Q: What is the target, and where is its site?

A: It is a low-complexity protein from the Parcubacteria group, possibly one domain of it. The site combines a loop bearing tryptophan and arginine with a helix offering leucines and a tyrosine. All structures here are computed, so every effect on binding is a prediction, not a measurement.

Q: Here is the target: MDTELVTAIQRGGATALNAWRQNNLGKSPDLSGADLSRADLLGADLSGADLWGANLSGANLWGANLSRADLLGANLLGADLSEANLWRANLSGADLSEANLWRAHLRGANLWRAKNIPADVLENYLNGLRASVTTGPKGSGE

And the starting minibinder: SDDDDDPPISVELPKDEDGNTITYNLPGPKSTPDDRMPVFVEINGGEPKPKSIPKSEAIEIVEKGLELAKAQ

Structure prediction before any mutation:
Amino acid sequence: MDTELVTAIQRGGATALNAWRQNNLGKSPDLSGADLSRADLLGADLSGADLWGANLSGANLWGANLSRADLLGANLLGADLSEANLWRANLSGADLSEANLWRAHLRGANLWRAKNIPADVLENYLNGLRASVTTGPKGSGE
Amino acid sequence: SDDDDDPPISVELPKDEDGNTITYNLPGPKSTPDDRMPVFVEINGGEPKPKSIPKSEAIEIVEKGLELAKAQ
């Protein structure tokens, strides 16, 4: 965990993170285990960030870029992830209770063992699952 | 798996008649090449164990999860 970066984000939100990224090109933010509860991360560039076991409860992540972020076991209780880019993000074991994922981009993401997945996400998954079922003729008579 | 496939998900079902909480961990549906789905099953939050189920059964599991999510 980069404690100095975490403190900067707690104070300055997305602006502090984006400044850090400009000075640390090619490096992934290490925010693992960080307390970022209720942080203002509107539009933040968290792409590729290490957020394993982080507390993001109540955080504003509207429109944030979380593509390829590692959110394994993260606490996202009540977080606003509306419009967030979660492409190929690892949300395995994350707590999504009361989280808002309206219009979030979840292609390639991993929601395995995530808790309390919202109905909209389940509806999209169900549609994809139904489309994946083979409907061709059955020569075996099954 | 990052093309048009939906993300892997988990569905927690209501306690069964023995009081057990069962969670199904399902892969992206397009990543599976036939009518079966490899899933991992957790009982009372225990260690996930592999199981192969028909996709028709996976559909029923997700439909039930969706009904529970809507009932809130």

How do they meet?

A: The binder's strands and loops meet the target loop around Trp112 and Arg113, while its helix lies against Tyr125, Leu126 and Leu129. The binder has 72 residues, so any higher number belongs to the target.

Q: What do Ile9Ser, Pro29Gly and Ala69Leu do together?

A: Ile9 rests against Leu111, Ile117 and Tyr125, Pro29 against Tyr125, Gly128 and Leu129, and Ala69 against Ala119. The variant is predicted to be severely damaging. It has no reliable bound arrangement, but serine and glycine plausibly remove nonpolar cover from Tyr125.

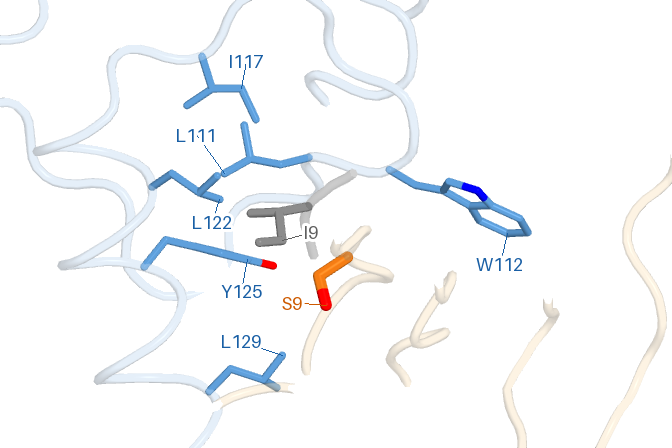
Ile9Ser near Leu111, Ile117 and Tyr125, with the old side chain gray, the new one orange and target residues blue. The close-ups each come from a single predicted structure, whose polar contacts are dashed; the discussion ignores those that don't recur across predictions.

Q: And Asp5Tyr with Asp35Asn?

A: Both sit in loops: Asp5 grazes Arg107 and Gly108, and Asp35 has no lasting contact. Predicted affinity falls. The binder's placement is too uncertain to explain why.

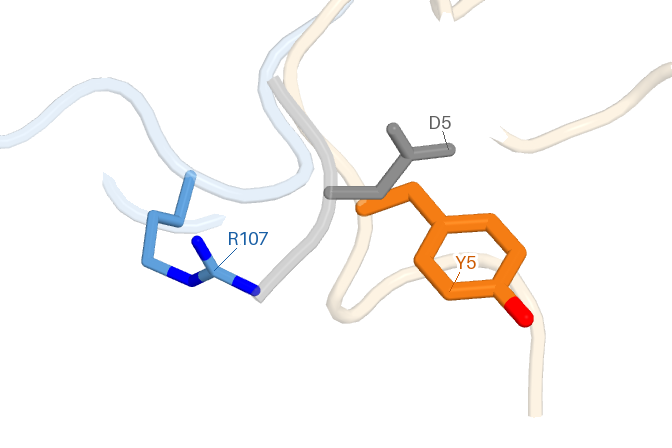
Asp5Tyr beside target Arg107.

Q: What about Pro29Ala and Glu63Met?

A: Pro29 lies on the target helix, while Glu63 touches Leu126 and forms a salt bridge with Arg130. The pair is expected to hurt. New contacts are uncertain, though methionine cannot keep that charge pairing, which may contribute.

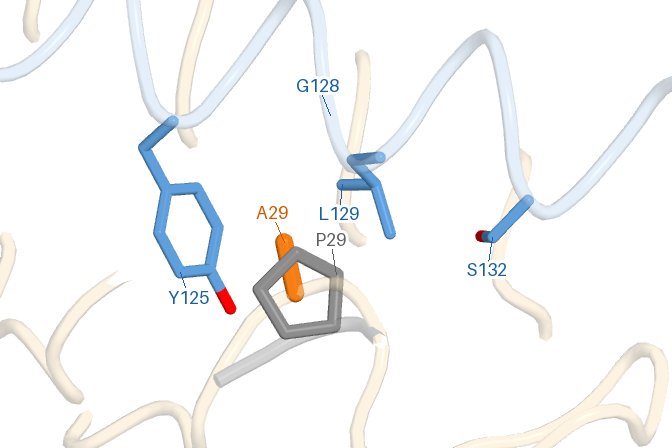
Pro29Ala near target Tyr125, Gly128 and Leu129.

Q: How do Leu26Val, Asp35Ala and Phe40Ile fare?

A: On the strands, Leu26 brushes Trp112 and Tyr125, and Phe40 presses against Trp112; Asp35 is unengaged. This is expected to be a weaker binder. No dependable complex emerges, but losing an aromatic neighbor of Trp112 could matter.

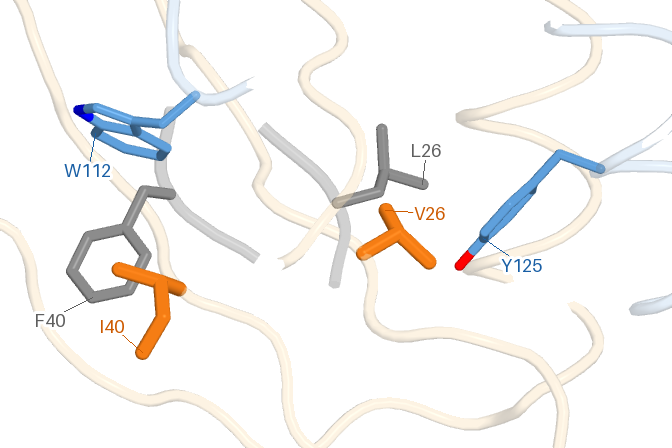
Leu26Val and Phe40Ile with target Trp112 and Tyr125.

Q: Suppose Asp5Tyr comes with Glu42His?

A: Asp5 is peripheral, whereas strand residue Glu42 makes a salt bridge with Arg113. The combination is predicted to be damaging. Its geometry is unclear; mostly neutral histidine probably suits arginine less well.

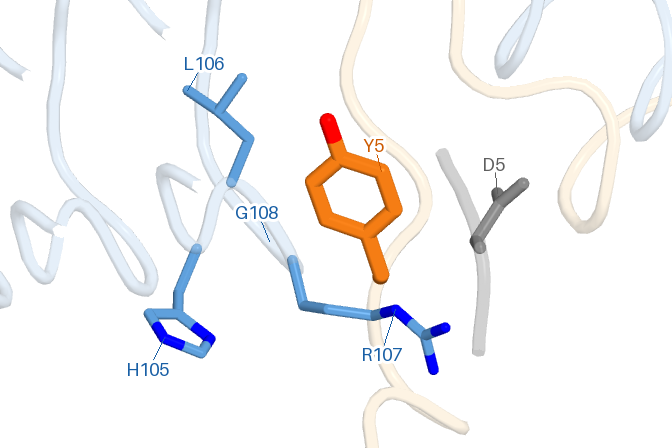
Asp5Tyr, overlaid on the earlier design's pose, near target Arg107 and Gly108.

Q: And Asp5Tyr with Pro8Asn and Ile9Val?

A: Besides the Asp5 and Ile9 contacts already described, Pro8 touches Asn110 and Trp112 and pairs with the backbone of Leu111 and Trp112. Predicted affinity rises sharply, making this the incumbent, the design that subsequent mutations build on.

Tyr5 and Asn8 form backbone hydrogen bonds with Gly108 and Ala109, respectively. Asn8 also bonds to Asn110 and the Leu111 and Trp112 backbone. Val9 meets Leu122 and Tyr125, while Asp6 leaves Tyr125. Better pairing along the target loop likely helps, though no single mutation can be credited.

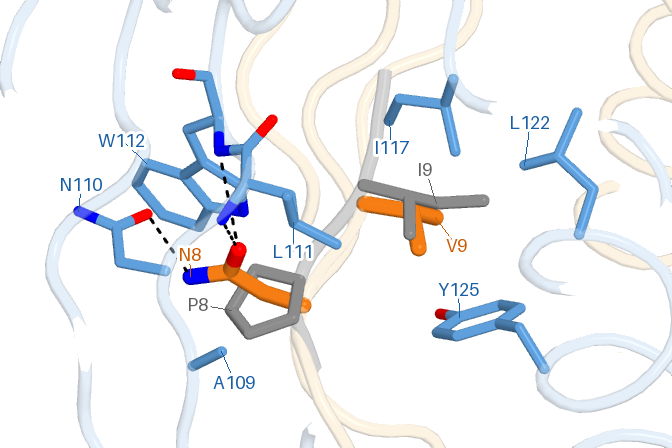
Pro8Asn and Ile9Val with target Ala109, Asn110, Trp112, Leu122 and Tyr125.

Q: What follows from Pro7Leu, Asn8Gly and Val9Ile?

A: Pro7 touches Leu106 and Ala109, Asn8 bonds along the loop, and Val9 meets Leu122 and Tyr125. These mutations are expected to hurt. Leu7 contacts Ala109 and Leu111, Gly8 has only a backbone bond to Leu111, and Ile9 loses Leu122. Tyr5's bond also disappears, so a thinner hydrogen-bond network may be responsible.

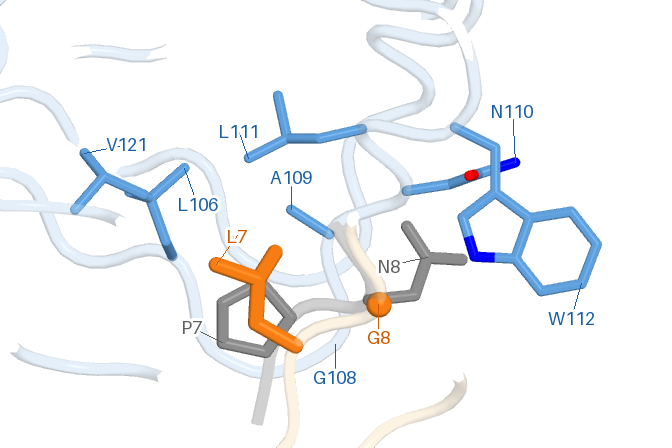
Asn8Gly and Pro7Leu near target Leu106, Ala109 and Leu111.

Q: What of Asn8Pro, Val9Ile and Arg36Glu?

A: Asn8 holds the target loop and Val9 its helix; Arg36 has no regular partner. Predicted affinity falls steeply, with no trustworthy placement. Reverting positions 8 and 9 may undo their fit, although the charge reversal could also contribute.

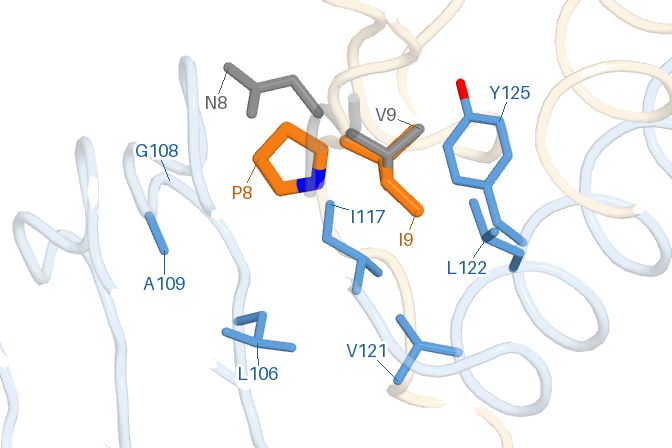
Asn8Pro and Val9Ile near target Ala109, Leu122 and Tyr125.

Q: How about Ser10Thr, Pro27Gln and Lys55Glu?

A: Ser10 touches Trp112 and Arg113, bonding to the latter's backbone. Pro27's backbone bonds to Tyr125, and Lys55 lies on Leu129 and Val133 while bonding to Ser132. The variant is expected to be a much weaker binder. Thr10 and Gln27 preserve those bonds, but Glu55 retains only Val133. Losing lysine's reach or crowding position 10 might explain it.

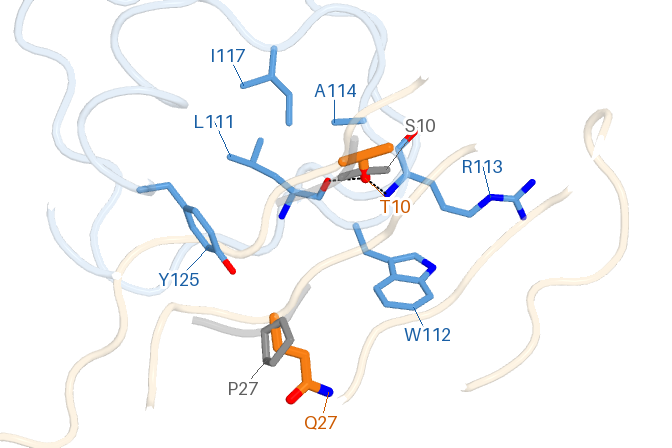
Ser10Thr and Pro27Gln with target Leu111, Arg113 and Tyr125.

Q: And Asp6Phe with Asp35Asn?

A: Asp6 only skims Gly108, and Asp35 remains unengaged. The pair is predicted to be advantageous and joins the incumbent. Phe6 lies against Asn124 and Gly128; Asn35 touches Val133 and Thr134, hydrogen-bonding to the latter's side chain and backbone. Lys55 gains a bond to the Ser132 backbone, while Tyr5 loses its Gly108 bond. Either new foothold could account for the gain, but Asp35Asn also appears in an earlier losing pair, so context may matter.

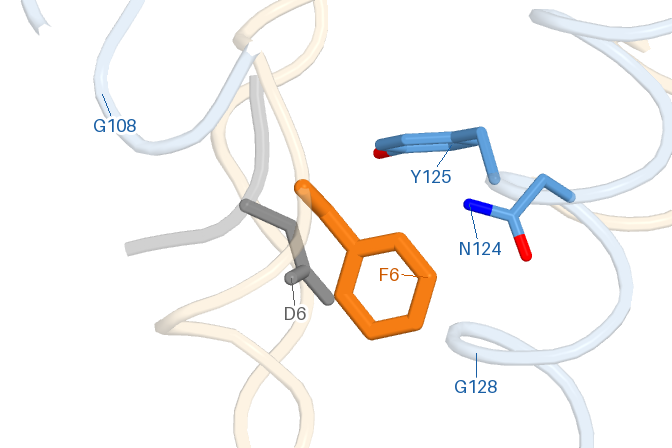
Asp6Phe near target Asn124, Tyr125 and Gly128.

Q: What happens with Thr21Ile, Ser31Ala and Thr32Asp?

A: Among these loop residues, Thr21 has no stable contact, Ser31 brushes Ser132 and Thr134, and Thr32's backbone bonds to Thr134. The mutations are predicted to be tolerated, but are not kept. Ile21 stays free, Ala31 grazes Ser132, and Asp32 loses the bond, suggesting it is dispensable.

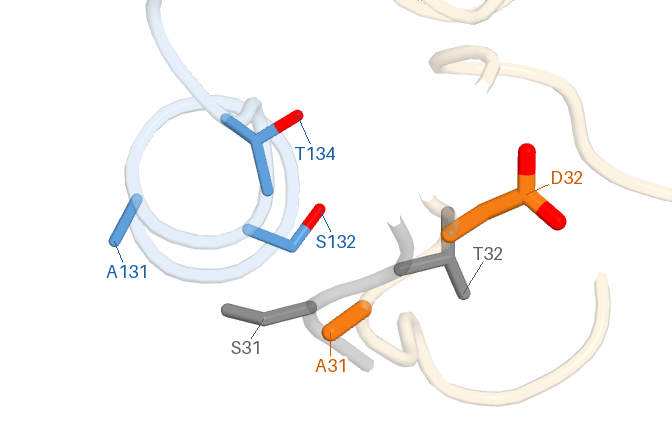
Ser31Ala and Thr32Asp beside target Ser132 and Thr134.

Q: And Ser31Ala with Ser52Asp?

A: Ser31 skims the site's edge, and strand residue Ser52 lacks a steady partner. Predicted affinity holds roughly level, so the incumbent stays. Ala31 settles against Ser132 while Lys55 loses its bond to that backbone, perhaps an even trade; Asp52 remains unengaged.

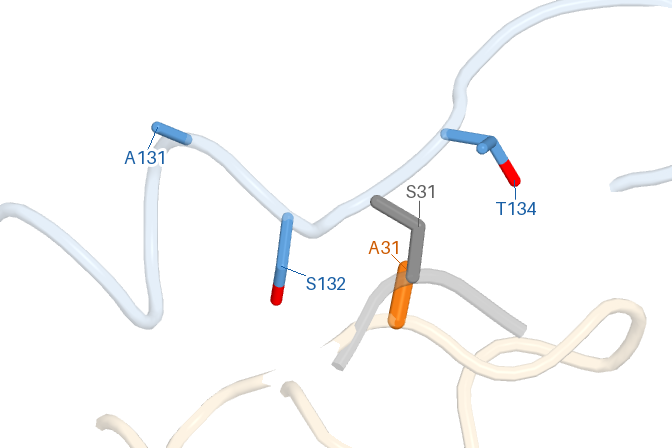
Ser31Ala with target Ala131, Ser132 and Thr134.

Q: What do Asn25Ile, Ala58His and Gly65Phe do?

A: Strand residue Asn25 touches Trp112 and bonds to the Arg113 backbone. In the helix, Ala58 grazes Leu129 and Gly65 grazes Leu122. This set is expected to hurt badly. Without a credible bound structure, crowding by the larger helix residues and a poor fit at 25 are only possibilities.

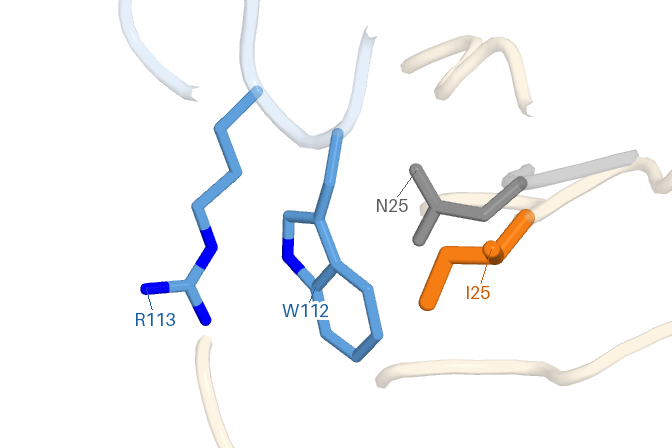
Asn25Ile beside target Trp112 and Arg113.

Q: How do Asp4Gln, Phe6Arg and Ser10Val compare?

A: Asp4 brushes Arg107, Phe6 covers Asn124 and Gly128, and Ser10 touches Trp112 and bonds to the Arg113 backbone. Predicted affinity falls a long way. Gln4 is unengaged, Arg6 keeps only Gly128, and Val10 touches Arg113 without a hydroxyl to bond. The backbone bonds from Asn8 to Ala109 and Leu26 to Trp112 also vanish, suggesting disrupted pairing with the loop.

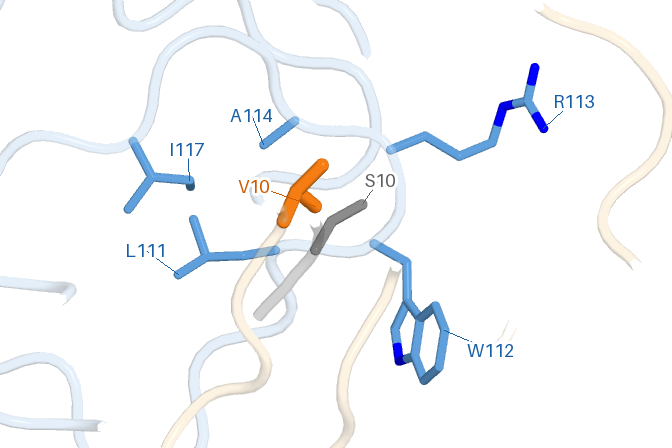
Ser10Val near target Leu111, Trp112 and Arg113.

Q: What about Asn25Phe, Lys30Glu and Ile59Leu?

A: Asn25 engages Trp112 and Arg113, Lys30 skims Ser132, and helix residue Ile59 contacts Leu126, Leu129 and Arg130. The variant is expected to bind about as well as the incumbent, which stays. Phe25 lies against Trp112 and Arg113, Glu30 is free, and Leu59 keeps Leu129 and Arg130. Aromatic packing may compensate for Asn25's lost hydrogen bond.

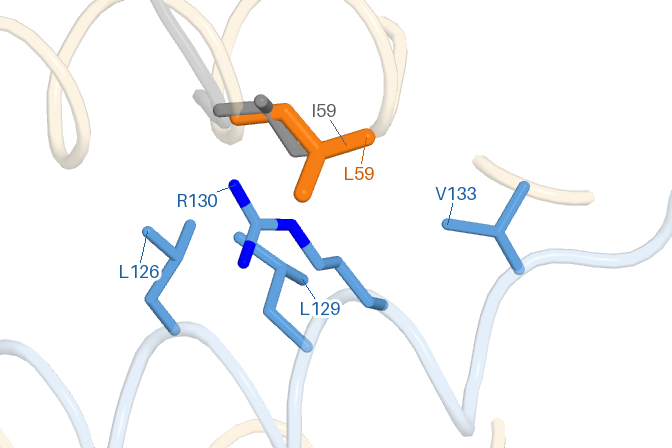
Ile59Leu with target Leu126, Leu129 and Arg130.

Q: Suppose Ser31Ala accompanies Ser56Glu?

A: Ser31 lightly touches Ser132 and Thr134; helix residue Ser56 has no persistent contact. The pair is predicted to be tolerated without displacing the incumbent. Ala31 grazes Ser132 and Glu56 stays free, consistent with peripheral roles.

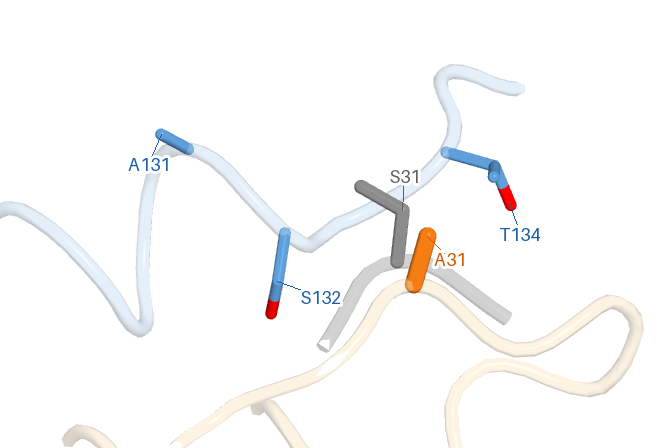
Ser31Ala near target Ser132 and Thr134.

Q: And Asn25Ile with Pro33Ser?

A: Asn25 has its Trp112 contact and Arg113 bond, while loop residue Pro33 just reaches Thr134. The result is predicted to be highly damaging. Ile25 keeps only Trp112, Ser33 disengages, and Asn8, Ser10 and Leu26 lose interactions with Trp112. Branched isoleucine may fail to replace the bond as a flat phenylalanine ring can, though losing proline could also loosen the binder loop.

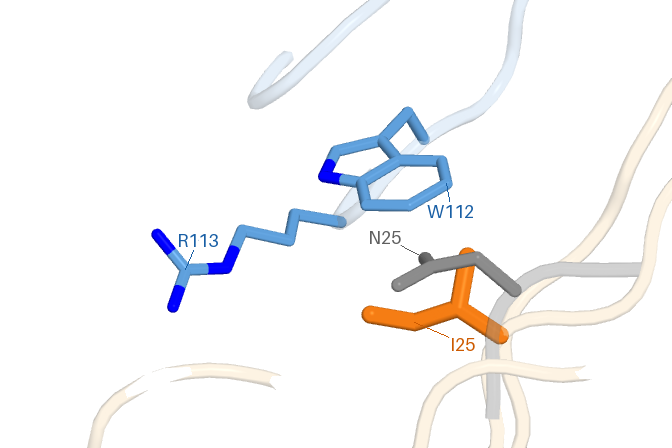
Asn25Ile with target Trp112 and Arg113.

Q: What comes of Ser10Arg and Lys30Ser?

A: Ser10 sits against Trp112, bonded to the Arg113 backbone, and Lys30 brushes Ser132. A far weaker binder is expected. Its placement is unresolved, but arginine is plausibly too bulky here and may repel Arg113.

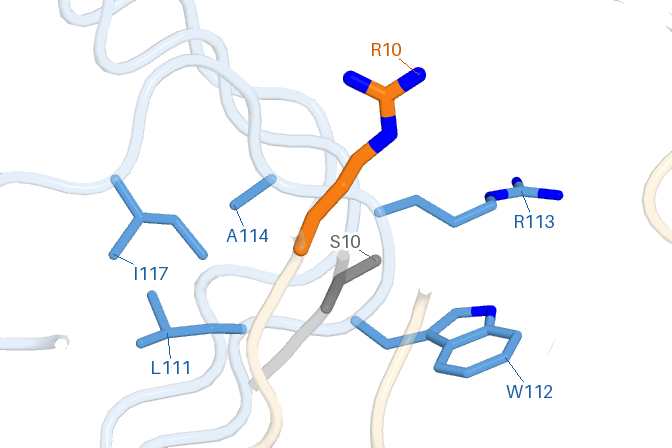
Ser10Arg near target Trp112, Arg113 and Ala114.

Q: Which design is best overall?

A: It carries Asp5Tyr, Asp6Phe, Pro8Asn, Ile9Val and Asp35Asn, has a confidently modeled interface, and is expected to be a much stronger binder than the start.

Its sequence is: SDDDYFPNVSVELPKDEDGNTITYNLPGPKSTPDNRMPVFVEINGGEPKPKSIPKSEAIEIVEKGLELAKAQ

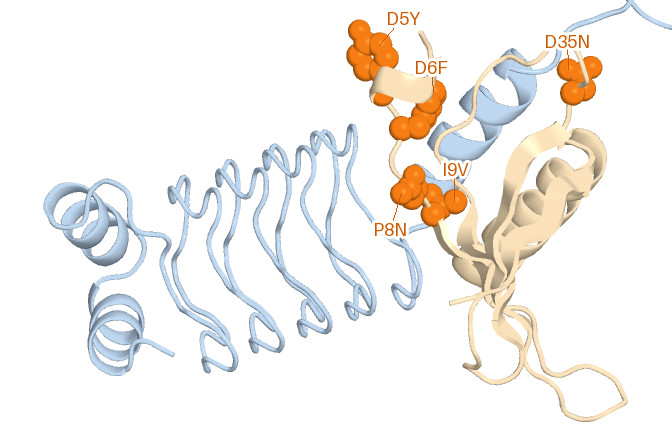
The final complex, with the target pale blue, the binder pale orange and side chains differing from the start as orange spheres.

Q: What does this target want from a binder?

A: Because the mutations come in groups, individual preferences are inferences. Along the target loop, the predictions favor hydrogen bonding from Asn8 and a small Ser10, asparagine or phenylalanine at 25, aromatic Phe40 beside Trp112, and acidic Glu42 opposite Arg113.

Against the target helix, they favor nonpolar Phe6, Val9 and Pro29, isoleucine or leucine at 59, and Glu63 paired with Arg130. Lys55 and Asn35 add hydrogen bonds at Ser132 and Thr134. Met37, Val62 and Leu66 supply further nonpolar contact, though no variant tests them.

Peripheral positions 21, 31, 52 and 56 appear permissive. The predictions disfavor combinations that enlarge Ser10, put isoleucine at 25, replace Asn8 and Val9, shrink Pro29, or remove the acidic partners of Arg113 and Arg130.